# Nanobody design review: a bacterial response regulator

Target, a bacterial response regulator: MSKQKRILIIEDDVYIRDLYAEILGEAGYDVATAVDGEEGLVKAKIGGYHLILLDVMMPKLDGLGVLHGLQQNPPQNPNGQVILLTNLAQDEVVQEALKTGANDFVIKSDLNPQELLTRLESYLT

Starting nanobody, numbered sequentially along the chain: QLQLVESGGGLVQAGGSMRLSCAASRNADFIYSGWHRQAPGKQRELVAKIIQELTLYADSVKGRFTISRDNTKNTVYLQMNSLKVEDTAVYYCAALEYGGPSPYWGQGTQVTVSS

This is the structural model for those sequences.
Amino acid sequence: MSKQKRILIIEDDVYIRDLYAEILGEAGYDVATAVDGEEGLVKAKIGGYHLILLDVMMPKLDGLGVLHGLQQNPPQNPNGQVILLTNLAQDEVVQEALKTGANDFVIKSDLNPQELLTRLESYLT
Amino acid sequence: QLQLVESGGGLVQAGGSMRLSCAASRNADFIYSGWHRQAPGKQRELVAKIIQELTLYADSVKGRFTISRDNTKNTVYLQMNSLKVEDTAVYYCAALEYGGPSPYWGQGTQVTVSS
Repeated sequence: MSKQKRILIIEDDVYIRDLYAEILGEAGYDVATAVDGEEGLVKAKIGGYHLILLDVMMPKLDGLGVLHGLQQNPPQNPNGQVILLTNLAQDEVVQEALKTGANDFVIKSDLNPQELLTRLESYLT
Repeated sequence: QLQLVESGGGLVQAGGSMRLSCAASRNADFIYSGWHRQAPGKQRELVAKIIQELTLYADSVKGRFTISRDNTKNTVYLQMNSLKVEDTAVYYCAALEYGGPSPYWGQGTQVTVSS
């Protein structure tokens, strides 16, 4: 049987969060979610996620704040790649996040569900 | 395994220019490629990164340094212009392959900028 890869989705938009969780869950991944950056950072500090999907703009603690928190106090059990979810690649916050520890980005509006799954699986193989 | 080999470093006078090269030992599909540097007594810091279509730079080098890629040679370049004494450091190439848990690093090349 396949090894269960663990994915954390940190996204405040319930519609996007539920859609991504459904797509990845149906593909057989172990999916955890967080509704904001504070919850996301708490979960990400537990560690052991093979992939983290991180929205840039969130209430309480934004995506850059999550990245800074992980940089300051990395989990003992390391996470895999951190992929930003954004609407705009040229945003200065997105660019700063890519300099701070995010490995890549996905434009939320650019991918249908099948394209999204294929793209996210490329980070896990 | 994949190896990254830096070249092009050396001694240069302030105000001068230098180009670093980082060649990959095989064709690979990278999520990002980039350059870091470590000056004496300092922590390693990002200098420049190329990811998808974006080029990103540390504030201290914006306008002076340019990162570029030649996929036909599996090589990433760092063009350094208007060099300053504070640019003196060992420069490391880094690249993250799809599916990889961590980036590959080169051995480093010394850049020394004299006044």

All structures and binding effects described here are computed, not measured.

## Round 1: Tyr32Asp

Against the target, the Tyr32Asp variant is predicted to perform far worse than the starting design, which remains the running best. Tyr32, in CDR1, only grazes target Asn103, and the variant has no reliable bound pose. So light a contact hardly explains the loss; the new negative charge may be the problem.

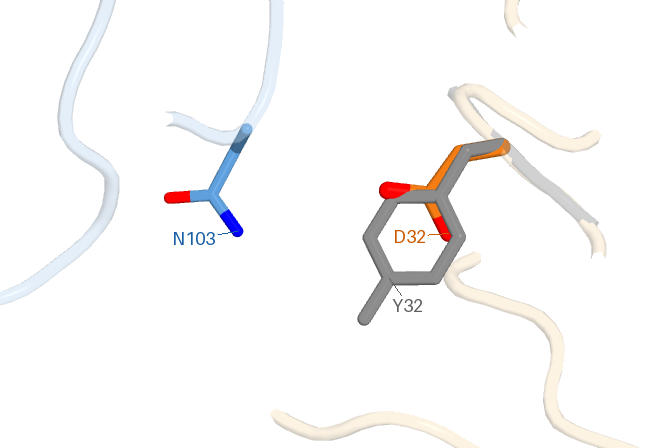
Tyr32Asp overlaid on the earlier pose near target Asn103, with the old side chain gray, the new one orange and the target blue. Throughout, dashed lines are the polar contacts of just the one model drawn; the text counts only contacts that most of the models share.

## Round 2: Gln52Met

In silico, Gln52Met should sharply lower affinity. Gln52, in CDR2, hydrogen-bonds to target Asp104 and to the backbone of Phe105, both on a strand, and also rests against Phe105. The variant cannot be placed with confidence. Methionine has similar reach but no amide, which suggests that the hydrogen bonds matter.

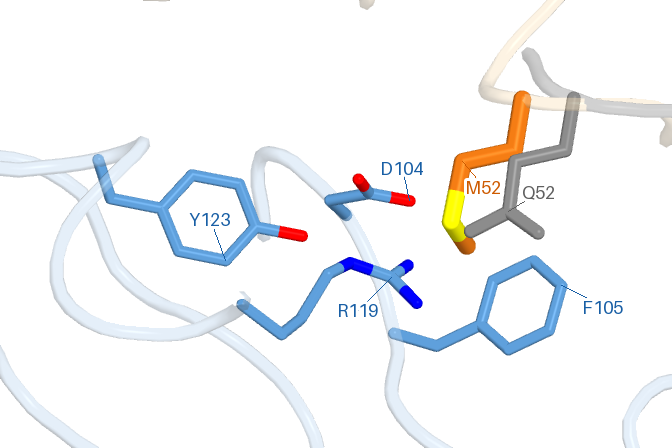
Gln52Met overlaid on the earlier pose, with target Asp104, Phe105, Arg119 and Tyr123.

## Round 3: Gln52Tyr

With Gln52Tyr, the binder is expected to bind far less readily. No dependable pose emerges. Tyrosine can hydrogen-bond, but its hydroxyl sits beyond a rigid ring and probably cannot reproduce the amide's bonds to target Asp104 and Phe105.

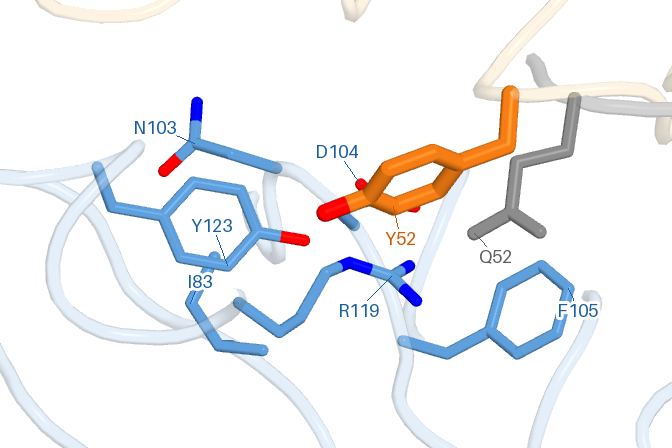
Gln52Tyr overlaid on the earlier pose, with target residues including Asn103, Asp104 and Phe105.

## Round 4: Leu56Lys

The Leu56Lys variant is predicted to perform far worse than the running best. Leu56, in CDR2, lies against Gln95, Leu98 and Lys99 on a target helix. The variant's placement is uncertain, but lysine would plausibly weaken this nonpolar packing and bring a like charge near target Lys99.

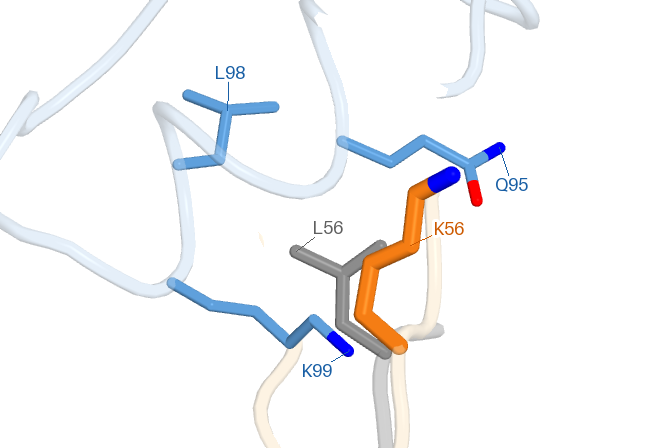
Leu56Lys overlaid on the earlier pose, with target Gln95, Leu98 and Lys99.

## Round 5: Gly99Tyr

In silico, Gly99Tyr should greatly reduce affinity. Gly99, in CDR3, brushes target Gln81, Ser122, Tyr123 and Thr125, and the variant finds no convincing pose. A large ring may not fit here, or the loop may need backbone angles that favor glycine.

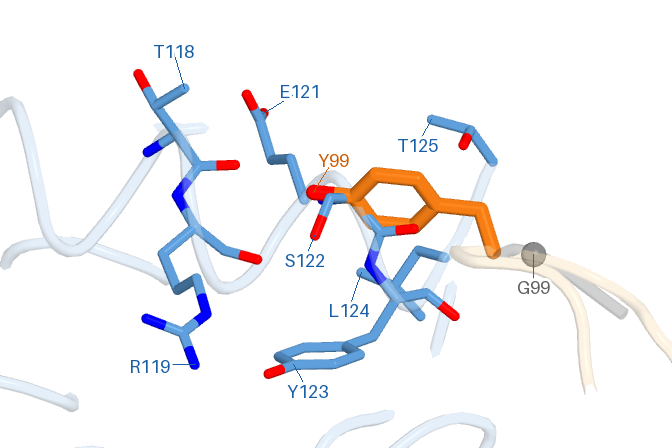
Gly99Tyr overlaid on the earlier pose, with target residues including Ser122, Tyr123 and Thr125.

## Round 6: Gln52Trp and Glu97Tyr

Carrying Gln52Trp and Glu97Tyr, the binder is expected to bind much less readily. Gln52 bonds to the target strand, whereas Glu97 in CDR3 only skims target Gln81. The variant has no trustworthy pose. Losing the amide would fit the earlier results at position 52, though the two effects cannot be separated.

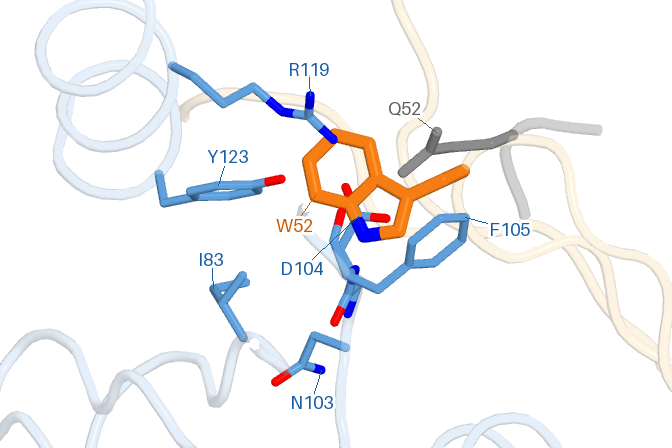
Gln52Trp overlaid on the earlier pose, with target residues including Asp104, Phe105 and Tyr123.

## Round 7: Leu56Tyr and Gly99Gln

Against the target, the variant with Leu56Tyr and Gly99Gln is predicted to fall far below the running best. Both mutations add bulk, one against the target helix at Leu98 and the other where CDR3 passes target Ser122. Either could crowd the interface, but there is no reliable pose to show it.

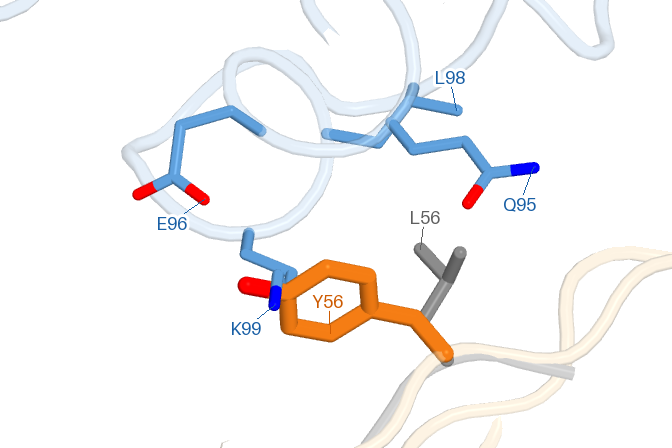
Leu56Tyr overlaid on the earlier pose, with target Gln95, Glu96, Leu98 and Lys99.

## Round 8: Leu56Ile

In silico, Leu56Ile should lower affinity. Isoleucine keeps leucine's size and nonpolar character but branches closer to the backbone, and even this leaves the pose uncertain. The fit against target Gln95, Leu98 and Lys99 seems to depend on shape as well as hydrophobicity.

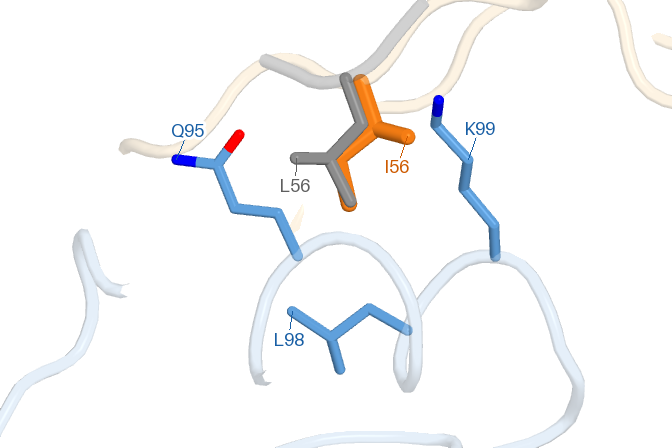
Leu56Ile with target Gln95, Leu98 and Lys99.

## Round 9: Ile51Lys and Gln52Met

With Ile51Lys and Gln52Met, the binder is expected to bind far less readily. Ile51, in CDR2, sits against target Leu98 and Asp104; the variant cannot be confidently positioned. Charge may suit that packing poorly, but Gln52Met alone already gives a large predicted loss, so lysine's share is unknown.

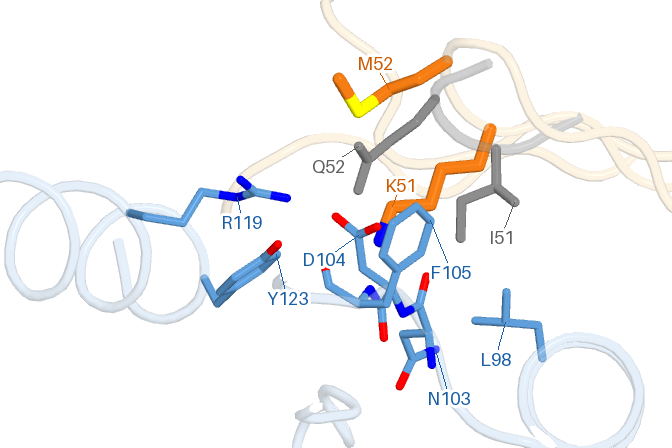
Ile51Lys and Gln52Met overlaid on the earlier pose, with target residues including Leu98, Asp104 and Phe105.

## Round 10: Ile31His

The Ile31His variant is predicted to perform on par with the running best and is not kept. Ile31, in CDR1, packs against target Asp104 and Tyr123. Histidine retains those contacts, reaches target Asn103, and hydrogen-bonds to target Gln81 and Asp104. The new bonds may only repay the cost of stripping water from polar groups.

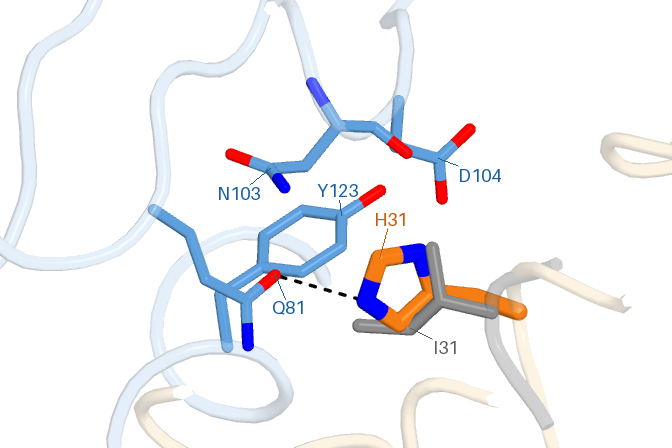
Ile31His with target Gln81, Asn103, Asp104 and Tyr123.

## Round 11: Leu56His and Gly99Thr

In silico, Leu56His with Gly99Thr should lower affinity steeply. A polar ring replaces the leucine lying on target Gln95, Leu98 and Lys99, and a branched residue replaces the flexible CDR3 glycine. No credible pose results, and either mutation could be responsible.

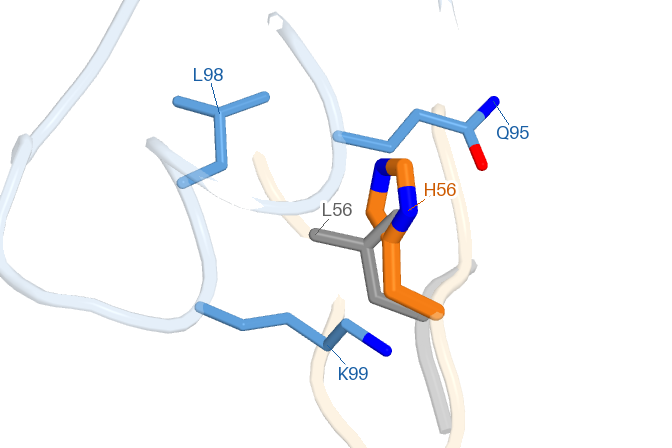
Leu56His overlaid on the earlier pose, with target Gln95, Leu98 and Lys99.

## Round 12: Glu97Asn

With Glu97Asn, the binder is expected to bind more readily, and this variant becomes the running best. Where Glu97 only skims the target's Gln81, Asn97 makes a backbone hydrogen bond to it. Since the bond comes from the binder's main chain, the shorter, neutral side chain probably helps indirectly, perhaps by letting CDR3 settle against the target.

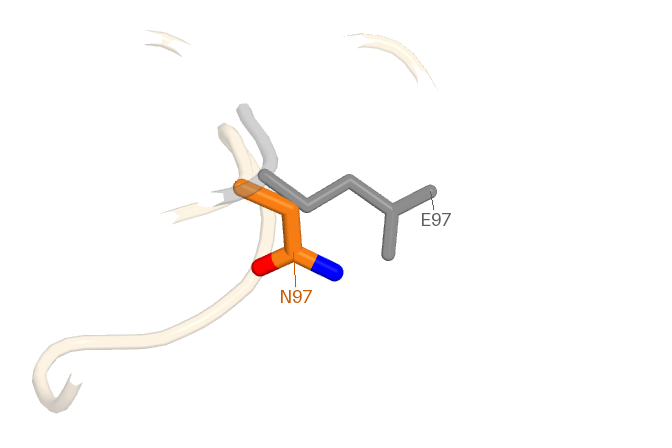
Glu97Asn, with no target residue near enough to draw.

## Round 13: Tyr32Ser and Ile51Val

Against the target, the variant with Tyr32Ser and Ile51Val is predicted to outperform the running best, and both mutations are carried forward with Glu97Asn. Ser32 gives up tyrosine's faint touch on target Asn103 and has no stable contact. Val51 keeps target Leu98 and Asp104 and adds Phe105.

The smaller valine may let CDR2 sit closer, although neither mutation is tested alone. The ring at position 32 appears dispensable here, which points to aspartate itself as the trouble in round 1.

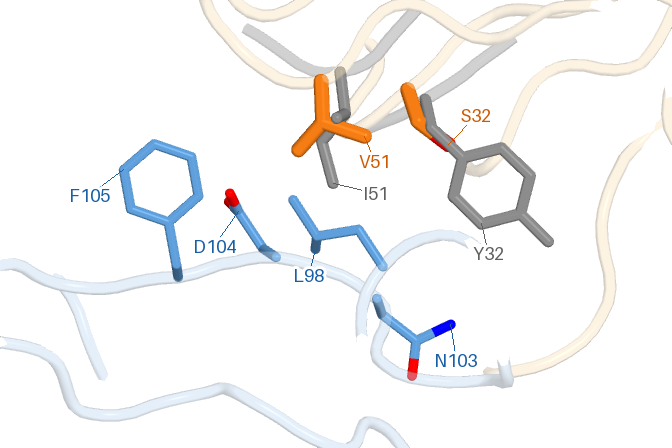
Ile51Val and Tyr32Ser with target Leu98, Asn103, Asp104 and Phe105.

## Round 14: Gln52Ser

In silico, Gln52Ser should greatly lower affinity. Serine still hydrogen-bonds to target Asp104 and touches Phe105, but the bond to the Phe105 backbone disappears, as does the binder's Val51 packing on that residue. Serine is probably too short to bridge the strand as glutamine does.

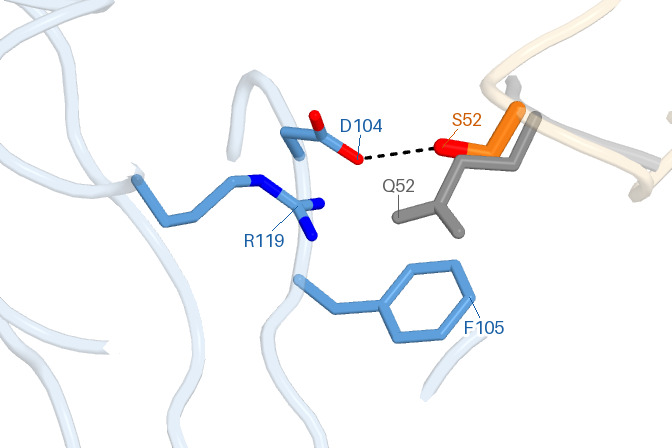
Gln52Ser with target Asp104, Phe105 and Arg119.

## Round 15: Gln52Ser and Gly100Asn

Given Gln52Ser and Gly100Asn, the binder is expected to bind less readily, and neither is kept. Ser52 now only rests against target Phe105, without glutamine's hydrogen bonds. In CDR3, Asn100 preserves glycine's backbone bond to target Gln81. The contacts do not explain why the drop is milder than with Gln52Ser alone.

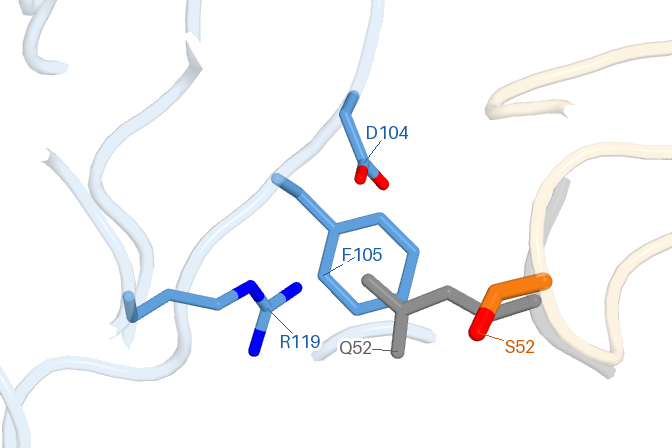
Gln52Ser beside target Asp104, Phe105 and Arg119.

## Round 16: Leu54Phe

The Leu54Phe variant is predicted to perform far worse than the running best. Leu54, in CDR2, leans on target Phe105. Phenylalanine keeps that contact and spreads onto target Ala89, Gln90, Gln95 and Leu98. The wider contact does not account for the loss, though the ring may be crowding a space better suited to leucine.

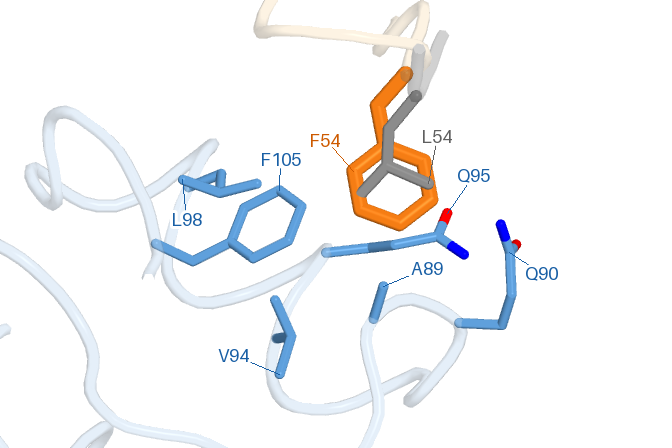
Leu54Phe with target Ala89, Gln90, Val94, Gln95, Leu98 and Phe105.

## Round 17: Ser33Met

In silico, Ser33Met should raise affinity, and it joins the running best. Neither serine nor methionine at this CDR1 position makes lasting contact with the target. However, the binder's Tyr98 gains a backbone hydrogen bond to target Gln81, so methionine may act within the nanobody by supporting CDR3.

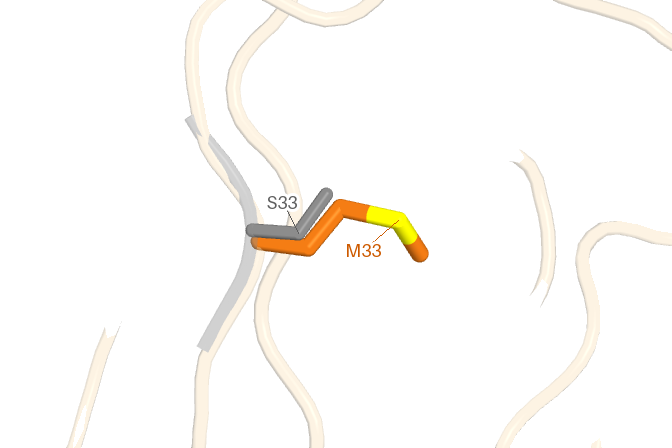
Ser33Met, with no target residue near enough to draw.

## Round 18: Gly100Asn

With Gly100Asn, the binder is expected to bind about as before, and glycine stays. The backbone bond from position 100 to target Gln81 survives, while the one from the binder's Tyr98 is lost. That loss carries no clear penalty, so the Tyr98 bond may not fully explain the benefit of Ser33Met.

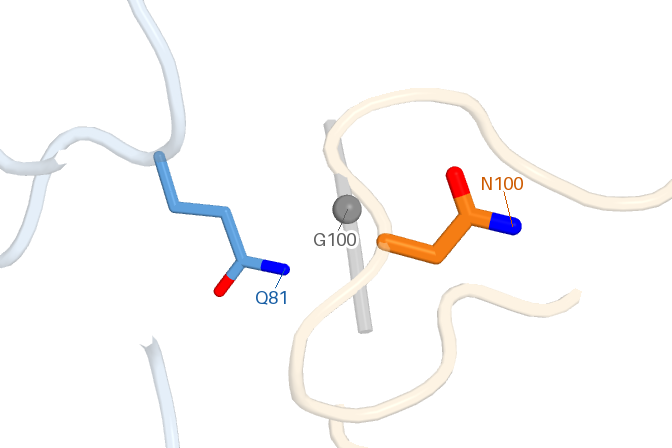
Gly100Asn with target Gln81.

## Round 19: Tyr98Glu

Against the target, the Tyr98Glu variant is predicted to perform far worse than the running best. Tyr98, in CDR3, lies against Ser122 and Tyr123 on a target helix and bonds through its backbone to target Gln81. Glutamate retains only the Ser122 contact, and the binder's Pro101 also leaves target Gly80. The aromatic ring likely holds this loop down in a way that a flexible, charged side chain cannot.

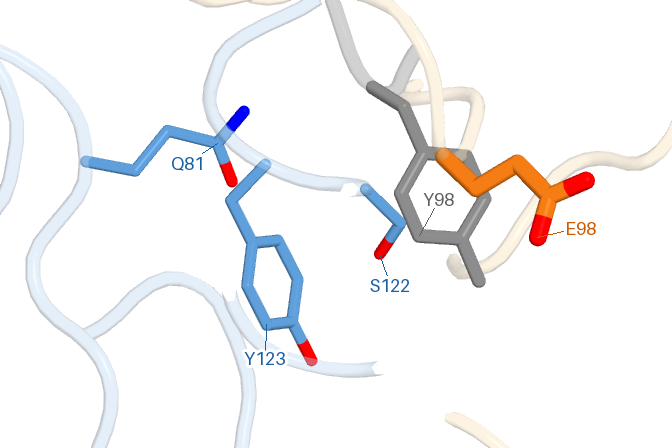
Tyr98Glu with target Gln81, Ser122 and Tyr123.

## Tyr32Ser, Ser33Met, Ile51Val and Glu97Asn together

The best design overall carries these four mutations: QLQLVESGGGLVQAGGSMRLSCAASRNADFISMGWHRQAPGKQRELVAKIVQELTLYADSVKGRFTISRDNTKNTVYLQMNSLKVEDTAVYYCAALNYGGPSPYWGQGTQVTVSS

It is predicted to bind far better than the starting design, with moderate confidence in the modelled interface.

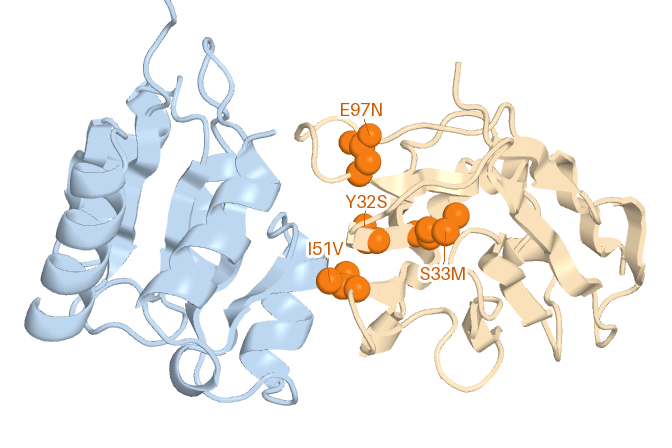
The whole final complex, with the target pale blue, the binder pale orange and the side chains that differ from the start as orange spheres.

## What this target wants from a binder

The predictions favor a closely fitted CDR2. Gln52 supplies an amide that reaches both target Asp104 and the Phe105 backbone, and every variant replacing it fares worse. Around it, the binder's aliphatic Val51, Leu54 and Leu56 cover the patch around target Leu98 and Phe105. The binder's Lys49 and Tyr57 add hydrogen bonds to the adjoining helix, though neither is varied.

In CDR3, the predictions favor aromatic Tyr98 against target Ser122 and Tyr123, neutral Asn97, glycine at 99, and a backbone able to bond to target Gln81. Position 100 accepts glycine or asparagine. In CDR1, position 31 accepts isoleucine or histidine, Ser32 works alongside Val51, and Met33 appears to help indirectly.

The predictions argue against acidic side chains at binder positions 32 and 98, aromatic bulk at 52, 54 or 99, and replacing Leu56, even with isoleucine. Extra contacts alone are a poor guide: the predicted gains come from changes beside the main anchors that leave those anchors intact.